# Tuning a minibinder along the strand edge of a DUF5615 protein

The edge of a β-sheet poses a mixed chemical problem. Its backbone offers hydrogen bonds to a partner strand, while the side chains around it range from oily to charged. On this target, a DUF5615 domain-containing protein from Ignavibacteriota, a 74-residue minibinder has to accommodate both. All structures and binding outcomes here come from computation, not experiment.

Target sequence: MKLLLDQNLSYKLCDKLKNIFPEVIHVKKLGLEKDNDDDLWEFAKNNSFIIVTKDSDFNEKAVIKGFPPKTIWIKKGNCSTNEIEKILKNKFLEIKNFSEDTQNSILILI

Starting binder: SGNVLLLSAPEDISEEELERLSEEYGVPIAIVESAEDLRKAVEAVRKEAKEKGASIIVPGPMNLEELEEYLKKQ

The two are predicted to dock like this:
């Protein structure tokens, strides 16, 4: 499974997660940090990434366009990068199952 | 640890059928056709999901037959 971290998440998560998640990249590494959500959506779709974000903007795209790409929406309020790391690691098996499923579009972590 | 299910469904499934399936499988089901519908549905179940330590999962659109098969797997 391949995770693409949106600009509202710290790029430092990539190193924190790489011992558990096989591939984690941040939009900053791709030069997409300044692009609109459409460019990120299409990149994720074309390269089989799951978008991970804290904001709701991808929810509208997911409802209208469907998947791929799948979306993980972290709806936990104010969270430090360390708290987000813990959430994602604690939910690893659930995220893995979600990534492999053929029917699910959005996973919301609260 | 169980997931709470929110469903994106086409309008070709009646509310009566959704209510029947929701009761039969013991799963809340909401029709989501917009980001606003999704936001409302998430808020409706957020407190219960948080208390149970559950995530919320949203399938893609499906017809009635696909929905019944999906619910049997849950």
């Amino acid at each position: 499974m391949k995770l693409l971290l949106d600009q509202n998440l710290s790029y430092k998560l990539c190193d924190k997660l790489k011992n558990i998640f096989p591939e984690v990249i941040h939009v900053k590494k791709l030069g997409l940090e300044k692009d609109n959500d459409d460019d990120l959506w299409e990149f994720a779709k074309n390269n089989s990434f799951i978008i991970v974000t804290k904001d709701s903007d991808f929810n509208e795209k997911a409802v209208i366009k469907g998947f791929p790409p799948k979306t993980i929406w972290i709806k936990k309020g104010n969270c430090s990068t360390n708290e987000i790391e813990k959430i994602l690691k604690n939910k690893f098996l659930e995220i893995k199952n979600f990534s492999e499923d053929t029917q699910n579009s959005i996973l919301i972590l609260i | 640890s169980g997931n709470v299910l929110l469903l994106s469904a086409p309008e070709d499934i009646s509310e009566e059928e959704l209510e029947r399936l929701s009761e039969e499988y013991g799963v809340p089901i909401a029709i989501v056709e917009s980001a606003e519908d999704l936001r409302k549905a998430v808020e409706a179940v957020r407190k219960e999901a948080k208390e149970k330590g559950a995530s919320i999962i949203v399938p893609g659109p499906m017809n009635l037959e696909e929905l019944e098969e999906y619910l049997k797997k849950q």

The binder pairs its third strand with the target's backbone around Ile106 and Ile108, and lays its second helix beside Asn59, Glu60 and Lys75 of the target. Each variant is made from, and compared with, the parent sequence: the best binder so far.

## 1. I57K + M62V

Binder Ile57, on the pairing strand, rests against target Asn104, and Met62, in the following loop, touches target Gln103. The variant ranks far worse. No reliable complex emerges, so a new charge on the strand and a shorter loop side chain are both suspects.

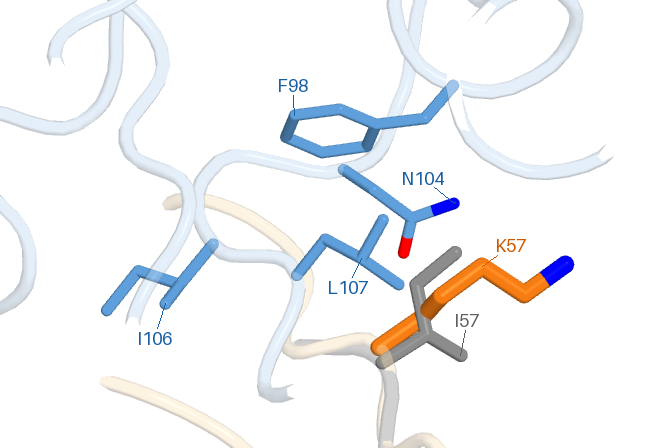
I57K near target Phe98, Asn104, Ile106 and Leu107, with the old side chain gray, the new one orange and target residues blue. Here and below, any dashes link polar atoms that lie close in one sampled model; a bond that most other predictions lack is treated as absent in the text.

## 2. A35I + L38E + I56M

On the binder's second helix, Ala35 and Leu38 touch target Glu60 and Asn59, respectively. On its strand, Ile56 lies against target Ile108 and Ile110. The predicted loss is large, and the binding geometry becomes uncertain. Glutamate may be unwelcome near the target's acidic residues, but no mutation is isolated.

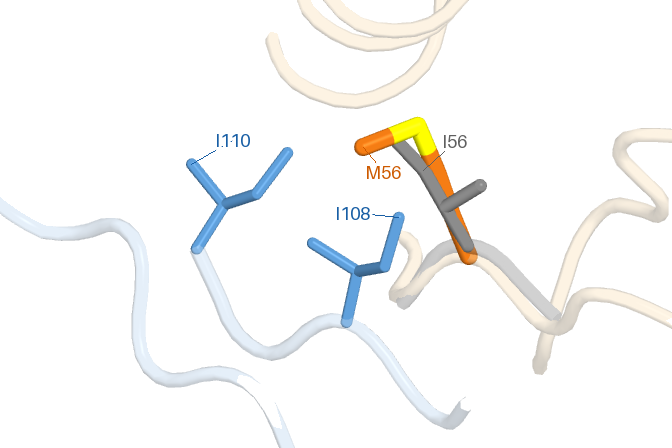
I56M beside target Ile108 and Ile110.

## 3. L38I + S55G

Binder Leu38 contacts target Asn59, while Ser55, on the strand, hydrogen-bonds to target Glu94. This pair ranks far worse, without a dependable placement. Glycine has no hydroxyl and tends to loosen strands, while isoleucine's early branch suits helices less well than leucine. Either could contribute.

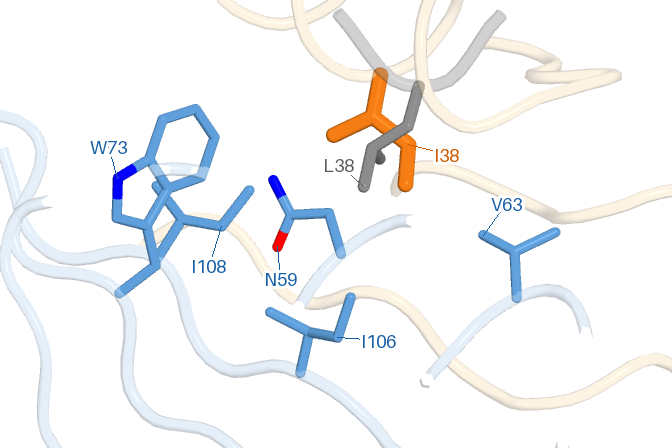
L38I among target Asn59, Val63, Trp73, Ile106 and Ile108.

## 4. L38F + Y70F

Binder Leu38 meets target Asn59. Tyr70, on the binder's third helix, touches target Gln103 and Asn104 and hydrogen-bonds to the latter. The modelled interaction gets weaker.

Phe38 reaches further, adding target Val63, Trp73 and Ile106, while Phe70 keeps its packing but loses the hydrogen bond. The missing hydroxyl may outweigh the added hydrophobic contact, though the pair cannot establish that.

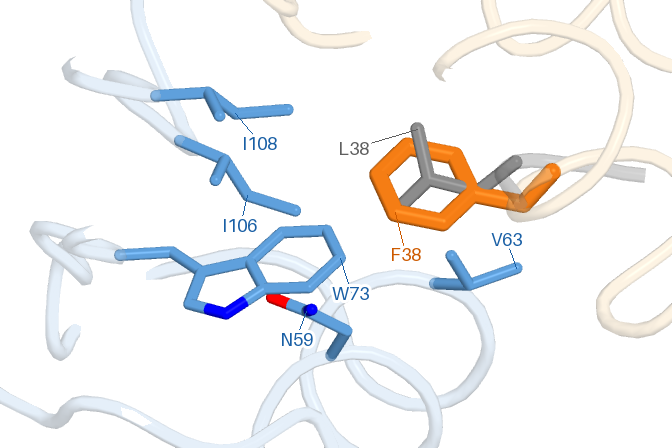
L38F with target Asn59, Val63, Trp73, Ile106 and Ile108.

## 5. R46E

Binder Arg46, on the second helix, holds its positive charge close to target Lys75, also positive. Reversing the charge brings a predicted gain.

Glu46 lies against that lysine and forms a salt bridge with it, displacing the one from binder Glu43. Turning repulsion into attraction is the likely benefit. R46E joins the parent sequence.

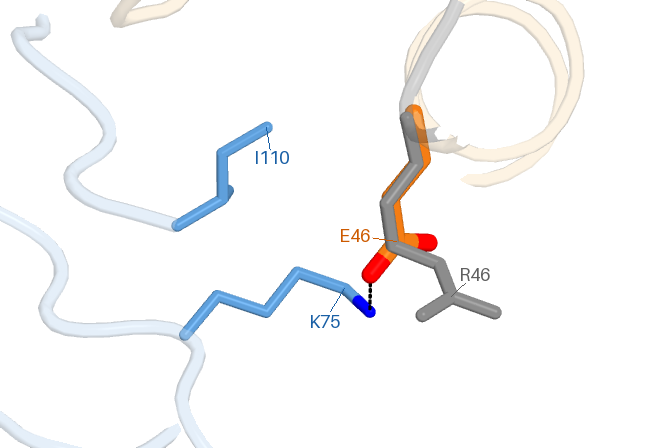
R46E near target Lys75 and Ile110.

## 6. A54I + I56W

Binder Ala54, just before the strand, grazes target Ile110. Ile56 pairs its backbone with target Ile108 and touches both isoleucines. The result ranks far worse.

Ile54 adds little contact. Trp56 keeps the backbone pairing but loses Ile110, and binder Glu46 no longer packs against target Lys75. The bulky indole may fit poorly here.

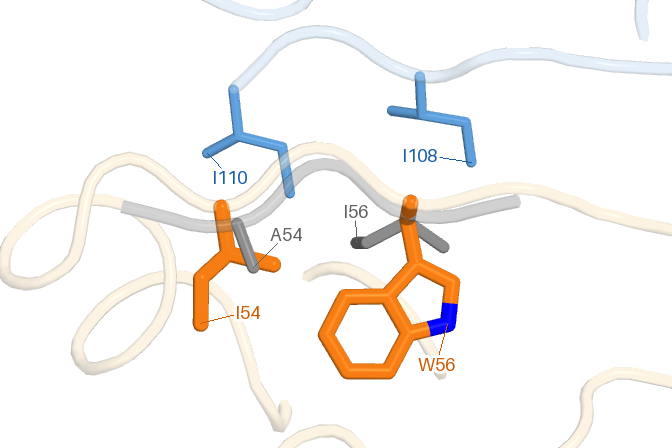
I56W and A54I beside target Ile108 and Ile110.

## 7. S55H + G60S + M62N

Binder Ser55 hydrogen-bonds to target Glu94, Gly60 bonds backbone to backbone with target Gln103, and Met62 leans on that glutamine. Together, the mutations weaken the modelled interaction.

His55 touches target Glu94 and Leu107 without the hydrogen bond. Ser60 preserves the backbone link, Asn62 makes no lasting contact, and binder Tyr70 trades target Asn104 for Asp101. The new contacts apparently fail to repay those lost.

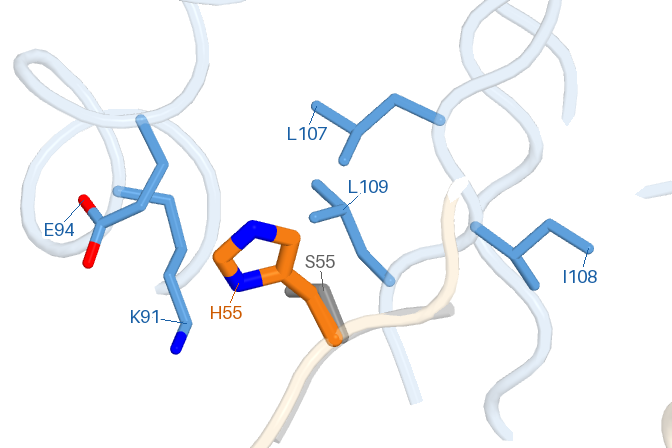
S55H among target Lys91, Glu94, Leu107 and Leu109.

## 8. S55V

Here the binder's Ser55, with its hydrogen bond to target Glu94, changes alone. The variant ranks worse.

Val55 settles against target Lys91 and Leu109, and binder Ala54 gains a backbone bond to target Ile110. Valine generally suits strands, but it cannot donate a side-chain hydrogen bond to a carboxylate, which probably matters more here.

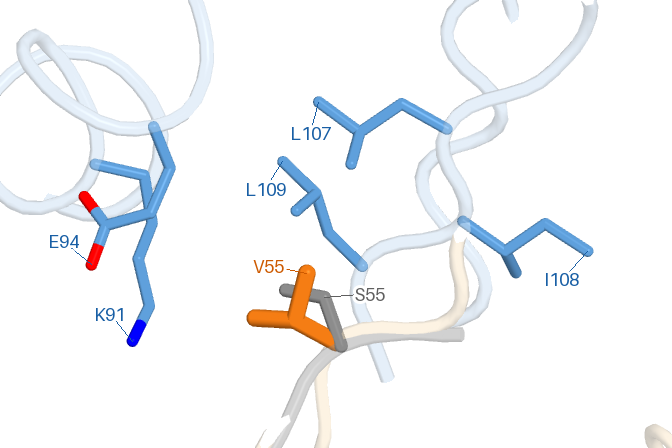
S55V near target Lys91, Glu94, Leu107 and Leu109.

## 9. L38F + I56Y + Y70L

Binder Leu38 touches target Asn59, Ile56 sits against target Ile108 and Ile110, and Tyr70 engages target Gln103 and Asn104. A large predicted loss follows.

Phe38 spreads across the target's hydrophobic patch and Tyr56 retains isoleucine's partners, but Leu70 hardly reaches the target. Losing the ring and hydroxyl at 70 could be costly, as could extra bulk at 56.

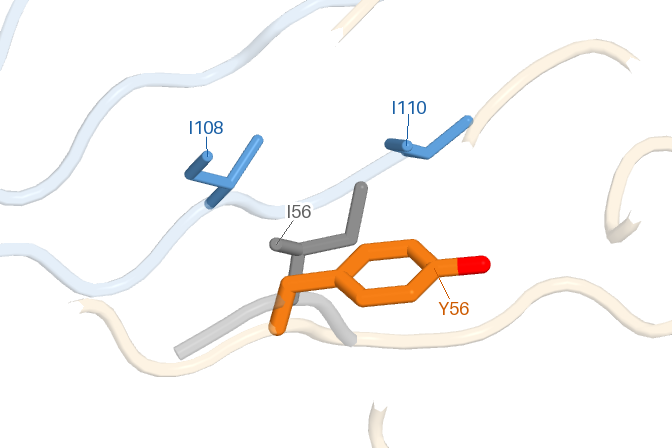
I56Y against target Ile108 and Ile110.

## 10. E33M + L38W

Binder Glu33, in a loop, only brushes target Val63, and Leu38 rests on target Asn59. The modelled interaction weakens.

Met33 finds no stable partner. Trp38 adds target Val63, Ile106 and Ile108, but binder Val32 and Ala35 lose contacts with the target's helix. Perhaps the large ring nudges its neighbours away, although E33M could also be responsible.

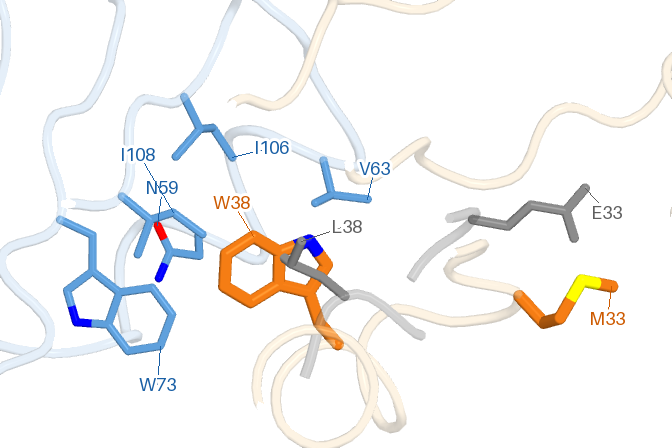
L38W and E33M, with target Asn59, Val63, Trp73, Ile106 and Ile108.

## 11. A35P + I57L + P59K

Binder Ala35 touches target Asn59 and Glu60, Ile57 meets target Asn104, and Pro59, on the strand, makes only glancing contact nearby. This combination ranks better.

Pro35 lies against target Glu60, Val63 and Ile64, and Leu57 adds target Phe98. Lys59 forms a salt bridge with target Asp101 and a hydrogen bond with Asn104, to which binder Tyr70 no longer bonds. Better hydrophobic fit and a matched charge are both plausible contributors. All three mutations carry forward.

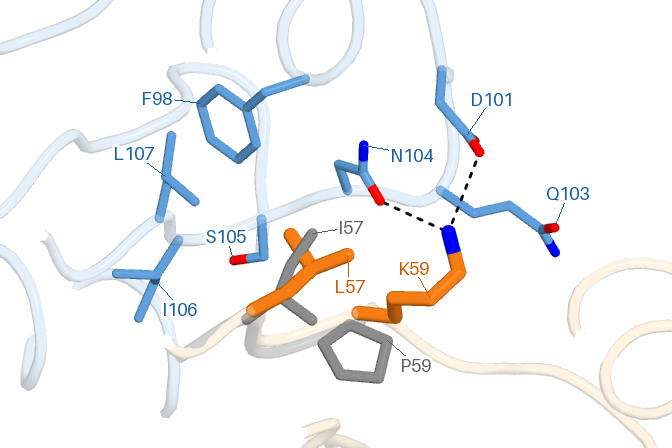
I57L and P59K near target Phe98, Asp101, Gln103 and Asn104.

## 12. Y70K

Binder Tyr70 now has just a faint contact with target Asp101. With lysine there, the modelled interaction gets much weaker.

Lys70 merely skims target Gln103, while binder Lys59 loses its salt bridge and Met62 leaves Gln103. Tyrosine's direct contacts cannot explain so large an effect. It may instead support the binder's fold or position neighbouring side chains.

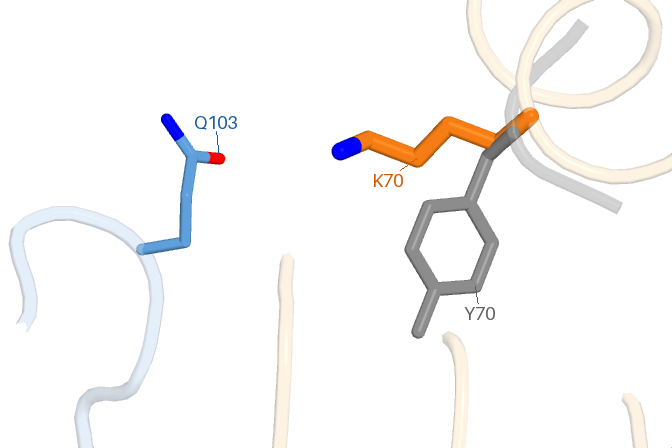
Y70K near target Gln103, with the old binder superimposed on the new pose.

## 13. I56V + L57A + E66Y

Binder Ile56 covers target Ile108 and Ile110, Leu57 touches target Phe98 and Asn104, and Glu66, on the third helix, hydrogen-bonds to target Gln103. The variant ranks far worse and has no trustworthy bound structure. Shrinking adjacent strand residues may strip away too much hydrophobic surface, though the change at 66 could also hurt.

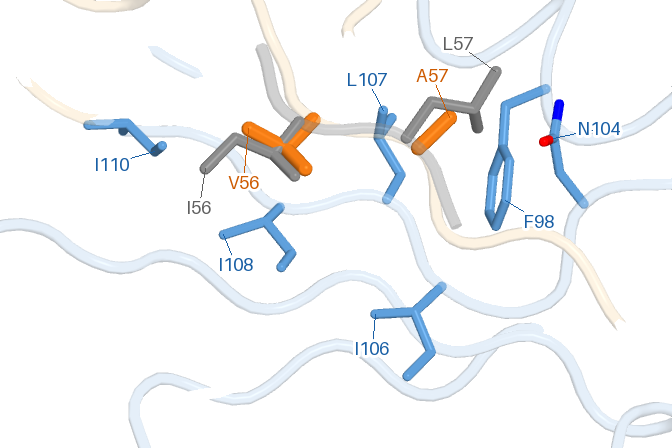
I56V and L57A with target Phe98, Asn104, Ile108 and Ile110.

## 14. E46F + A49V + K59F

Binder Glu46 and Lys59 form salt bridges with target Lys75 and Asp101, respectively, while Ala49 on the second helix grazes target Ile110. The outcome is a large predicted loss.

Phe46 touches target Lys75 and Ile110, Val49 reaches Ile110, and Phe59 lies on target Gln103 and Asn104. Both salt bridges are gone, suggesting that nonpolar contact is a poor substitute for charge pairing here.

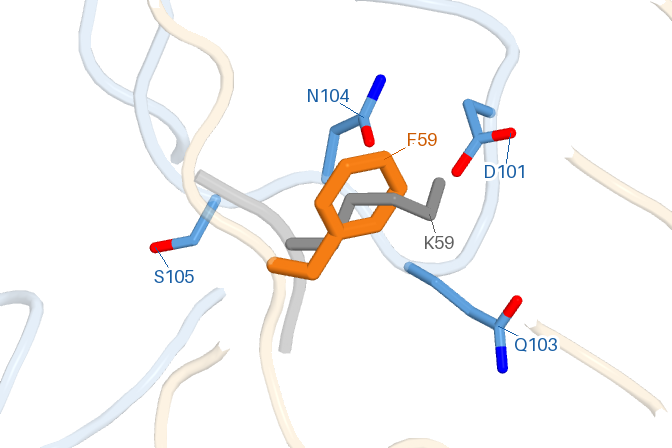
K59F beside target Asp101, Gln103, Asn104 and Ser105.

## 15. E36K + S55V

Binder Glu36, on the second helix, has no persistent target contact, whereas Ser55 bonds to target Glu94. The pair ranks far worse.

Lys36 also lacks a partner, and Val55 touches target Lys91, Glu94 and Leu107 without that bond. Binder Arg39 approaches the like charge of target Lys75, and Leu57 loses target Phe98. Since S55V ranks worse alone, it is the likelier culprit.

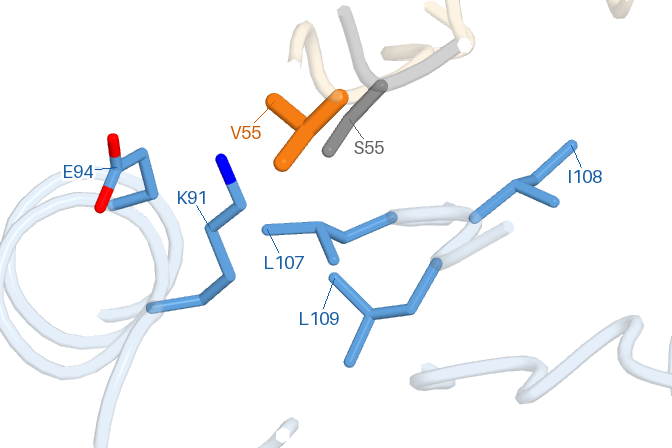
S55V with target Lys91, Glu94, Leu107 and Leu109.

## 16. E36K + L38F

Binder Glu36 makes no regular contact, and Leu38 now touches target Asn59 and Val63. The modelled interaction gets stronger.

Phe38 adds target Trp73 and Ile106. Lys36 stays unengaged, but nearby binder Arg39 forms salt bridges with target Asp57 and Glu60. The ring probably fills the hydrophobic patch, while the charge reversal may help indirectly. Neither is tested alone, but the earlier losses with Phe38 may reflect its companions, which always included a replacement of Tyr70. Both mutations enter the parent sequence.

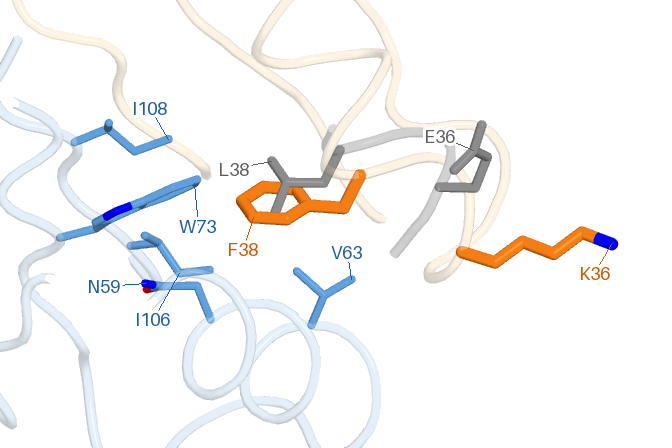
L38F and E36K, with target Asn59, Val63, Trp73, Ile106 and Ile108.

## 17. S55Y + M62G + E66S

Binder Ser55 bonds to target Glu94, while Met62 packs against target Gln103 and Glu66 hydrogen-bonds to it. The predicted loss is large.

Tyr55 touches target Glu94 and Leu107 without hydrogen bonding, and Gly62 and Ser66 fall out of contact. The salt bridges from binder Arg39 and Lys59 also vanish. Weakening the hold at both ends of the strand may unsettle the whole interface.

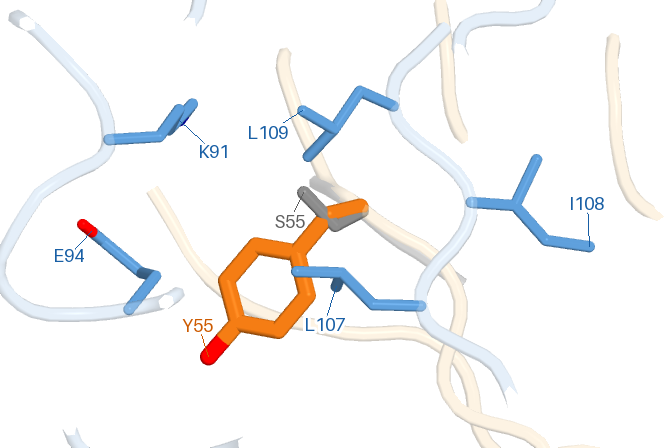
S55Y among target Lys91, Glu94, Leu107 and Leu109.

## 18. L57M

Binder Leu57 sits against target Phe98 and Asn104. Methionine in its place ranks worse.

Met57 keeps both partners and adds target Leu107, so the contacts do not account for the loss. One possibility is that its more flexible chain costs more to hold in place.

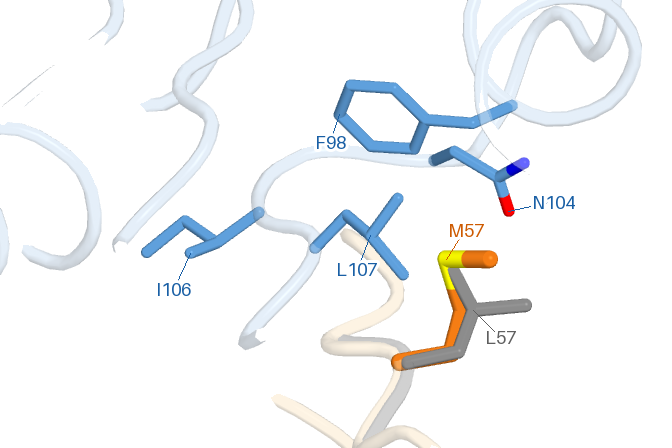
L57M near target Phe98, Asn104, Ile106 and Leu107.

## 19. E46R

Binder Glu46 touches target Lys75 and Ile110 and forms a salt bridge with the lysine. Restoring arginine makes the modelled interaction weaker.

Arg46 again puts positive charge beside target Lys75, and the returning salt bridge from binder Glu43 does not compensate. This mirrors variant 5 and supports the electrostatic explanation.

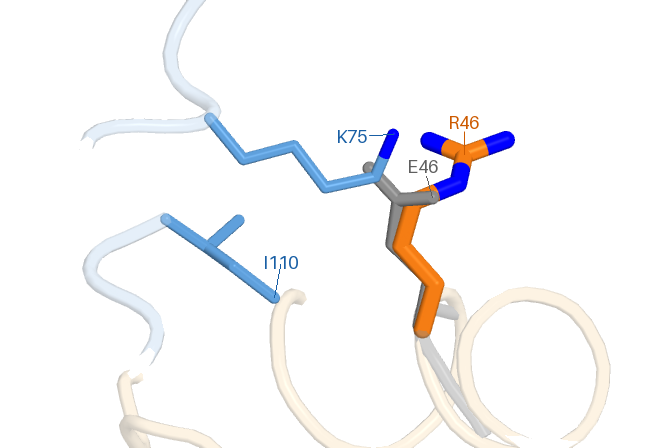
E46R near target Lys75 and Ile110.

## What this target wants from a binder

The best design is variant 16, carrying A35P + E36K + L38F + R46E + I57L + P59K. It ranks far better than the start, and its interface is predicted with confidence.

Final binder: SGNVLLLSAPEDISEEELERLSEEYGVPIAIVESPKDFRKAVEAVEKEAKEKGASILVKGPMNLEELEEYLKKQ

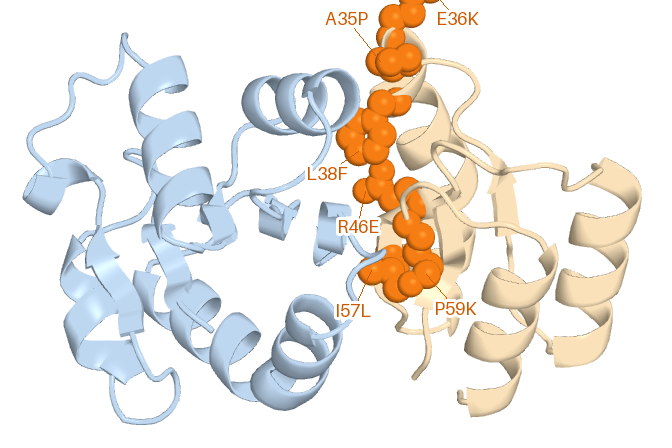
The final complex, with the target pale blue, the binder pale orange and side chains that differ from the start as orange spheres.

The predictions favor a binder strand whose backbone, at Ile56, Val58 and Gly60, pairs with the target's stretch from Gln103 to Ile108. Along it, they favor a small hydroxyl at 55 for target Glu94, isoleucine at 56 for target Ile108 and Ile110, leucine at 57 for target Phe98, and a positive charge at 59 for target Asp101. Binder Met62 and Glu66 flank target Gln103.

On the second helix, the preferred design sets Pro35, Phe38 and Val42 against the target's hydrophobic surface around Val63, Trp73 and Ile108. Binder Arg39 pairs with target Asp57 and Glu60, and an acid at 46 answers target Lys75.

The clearest things to avoid, on these predictions, are a positive charge at 46, valine at 55, methionine at 57 and lysine in place of Tyr70. Every replacement of Ile56 also ranks far worse, though always alongside other mutations. Extra contact alone is a poor guide: the predictions favor added packing that leaves the hydrogen bond at 55 and the matched charges intact.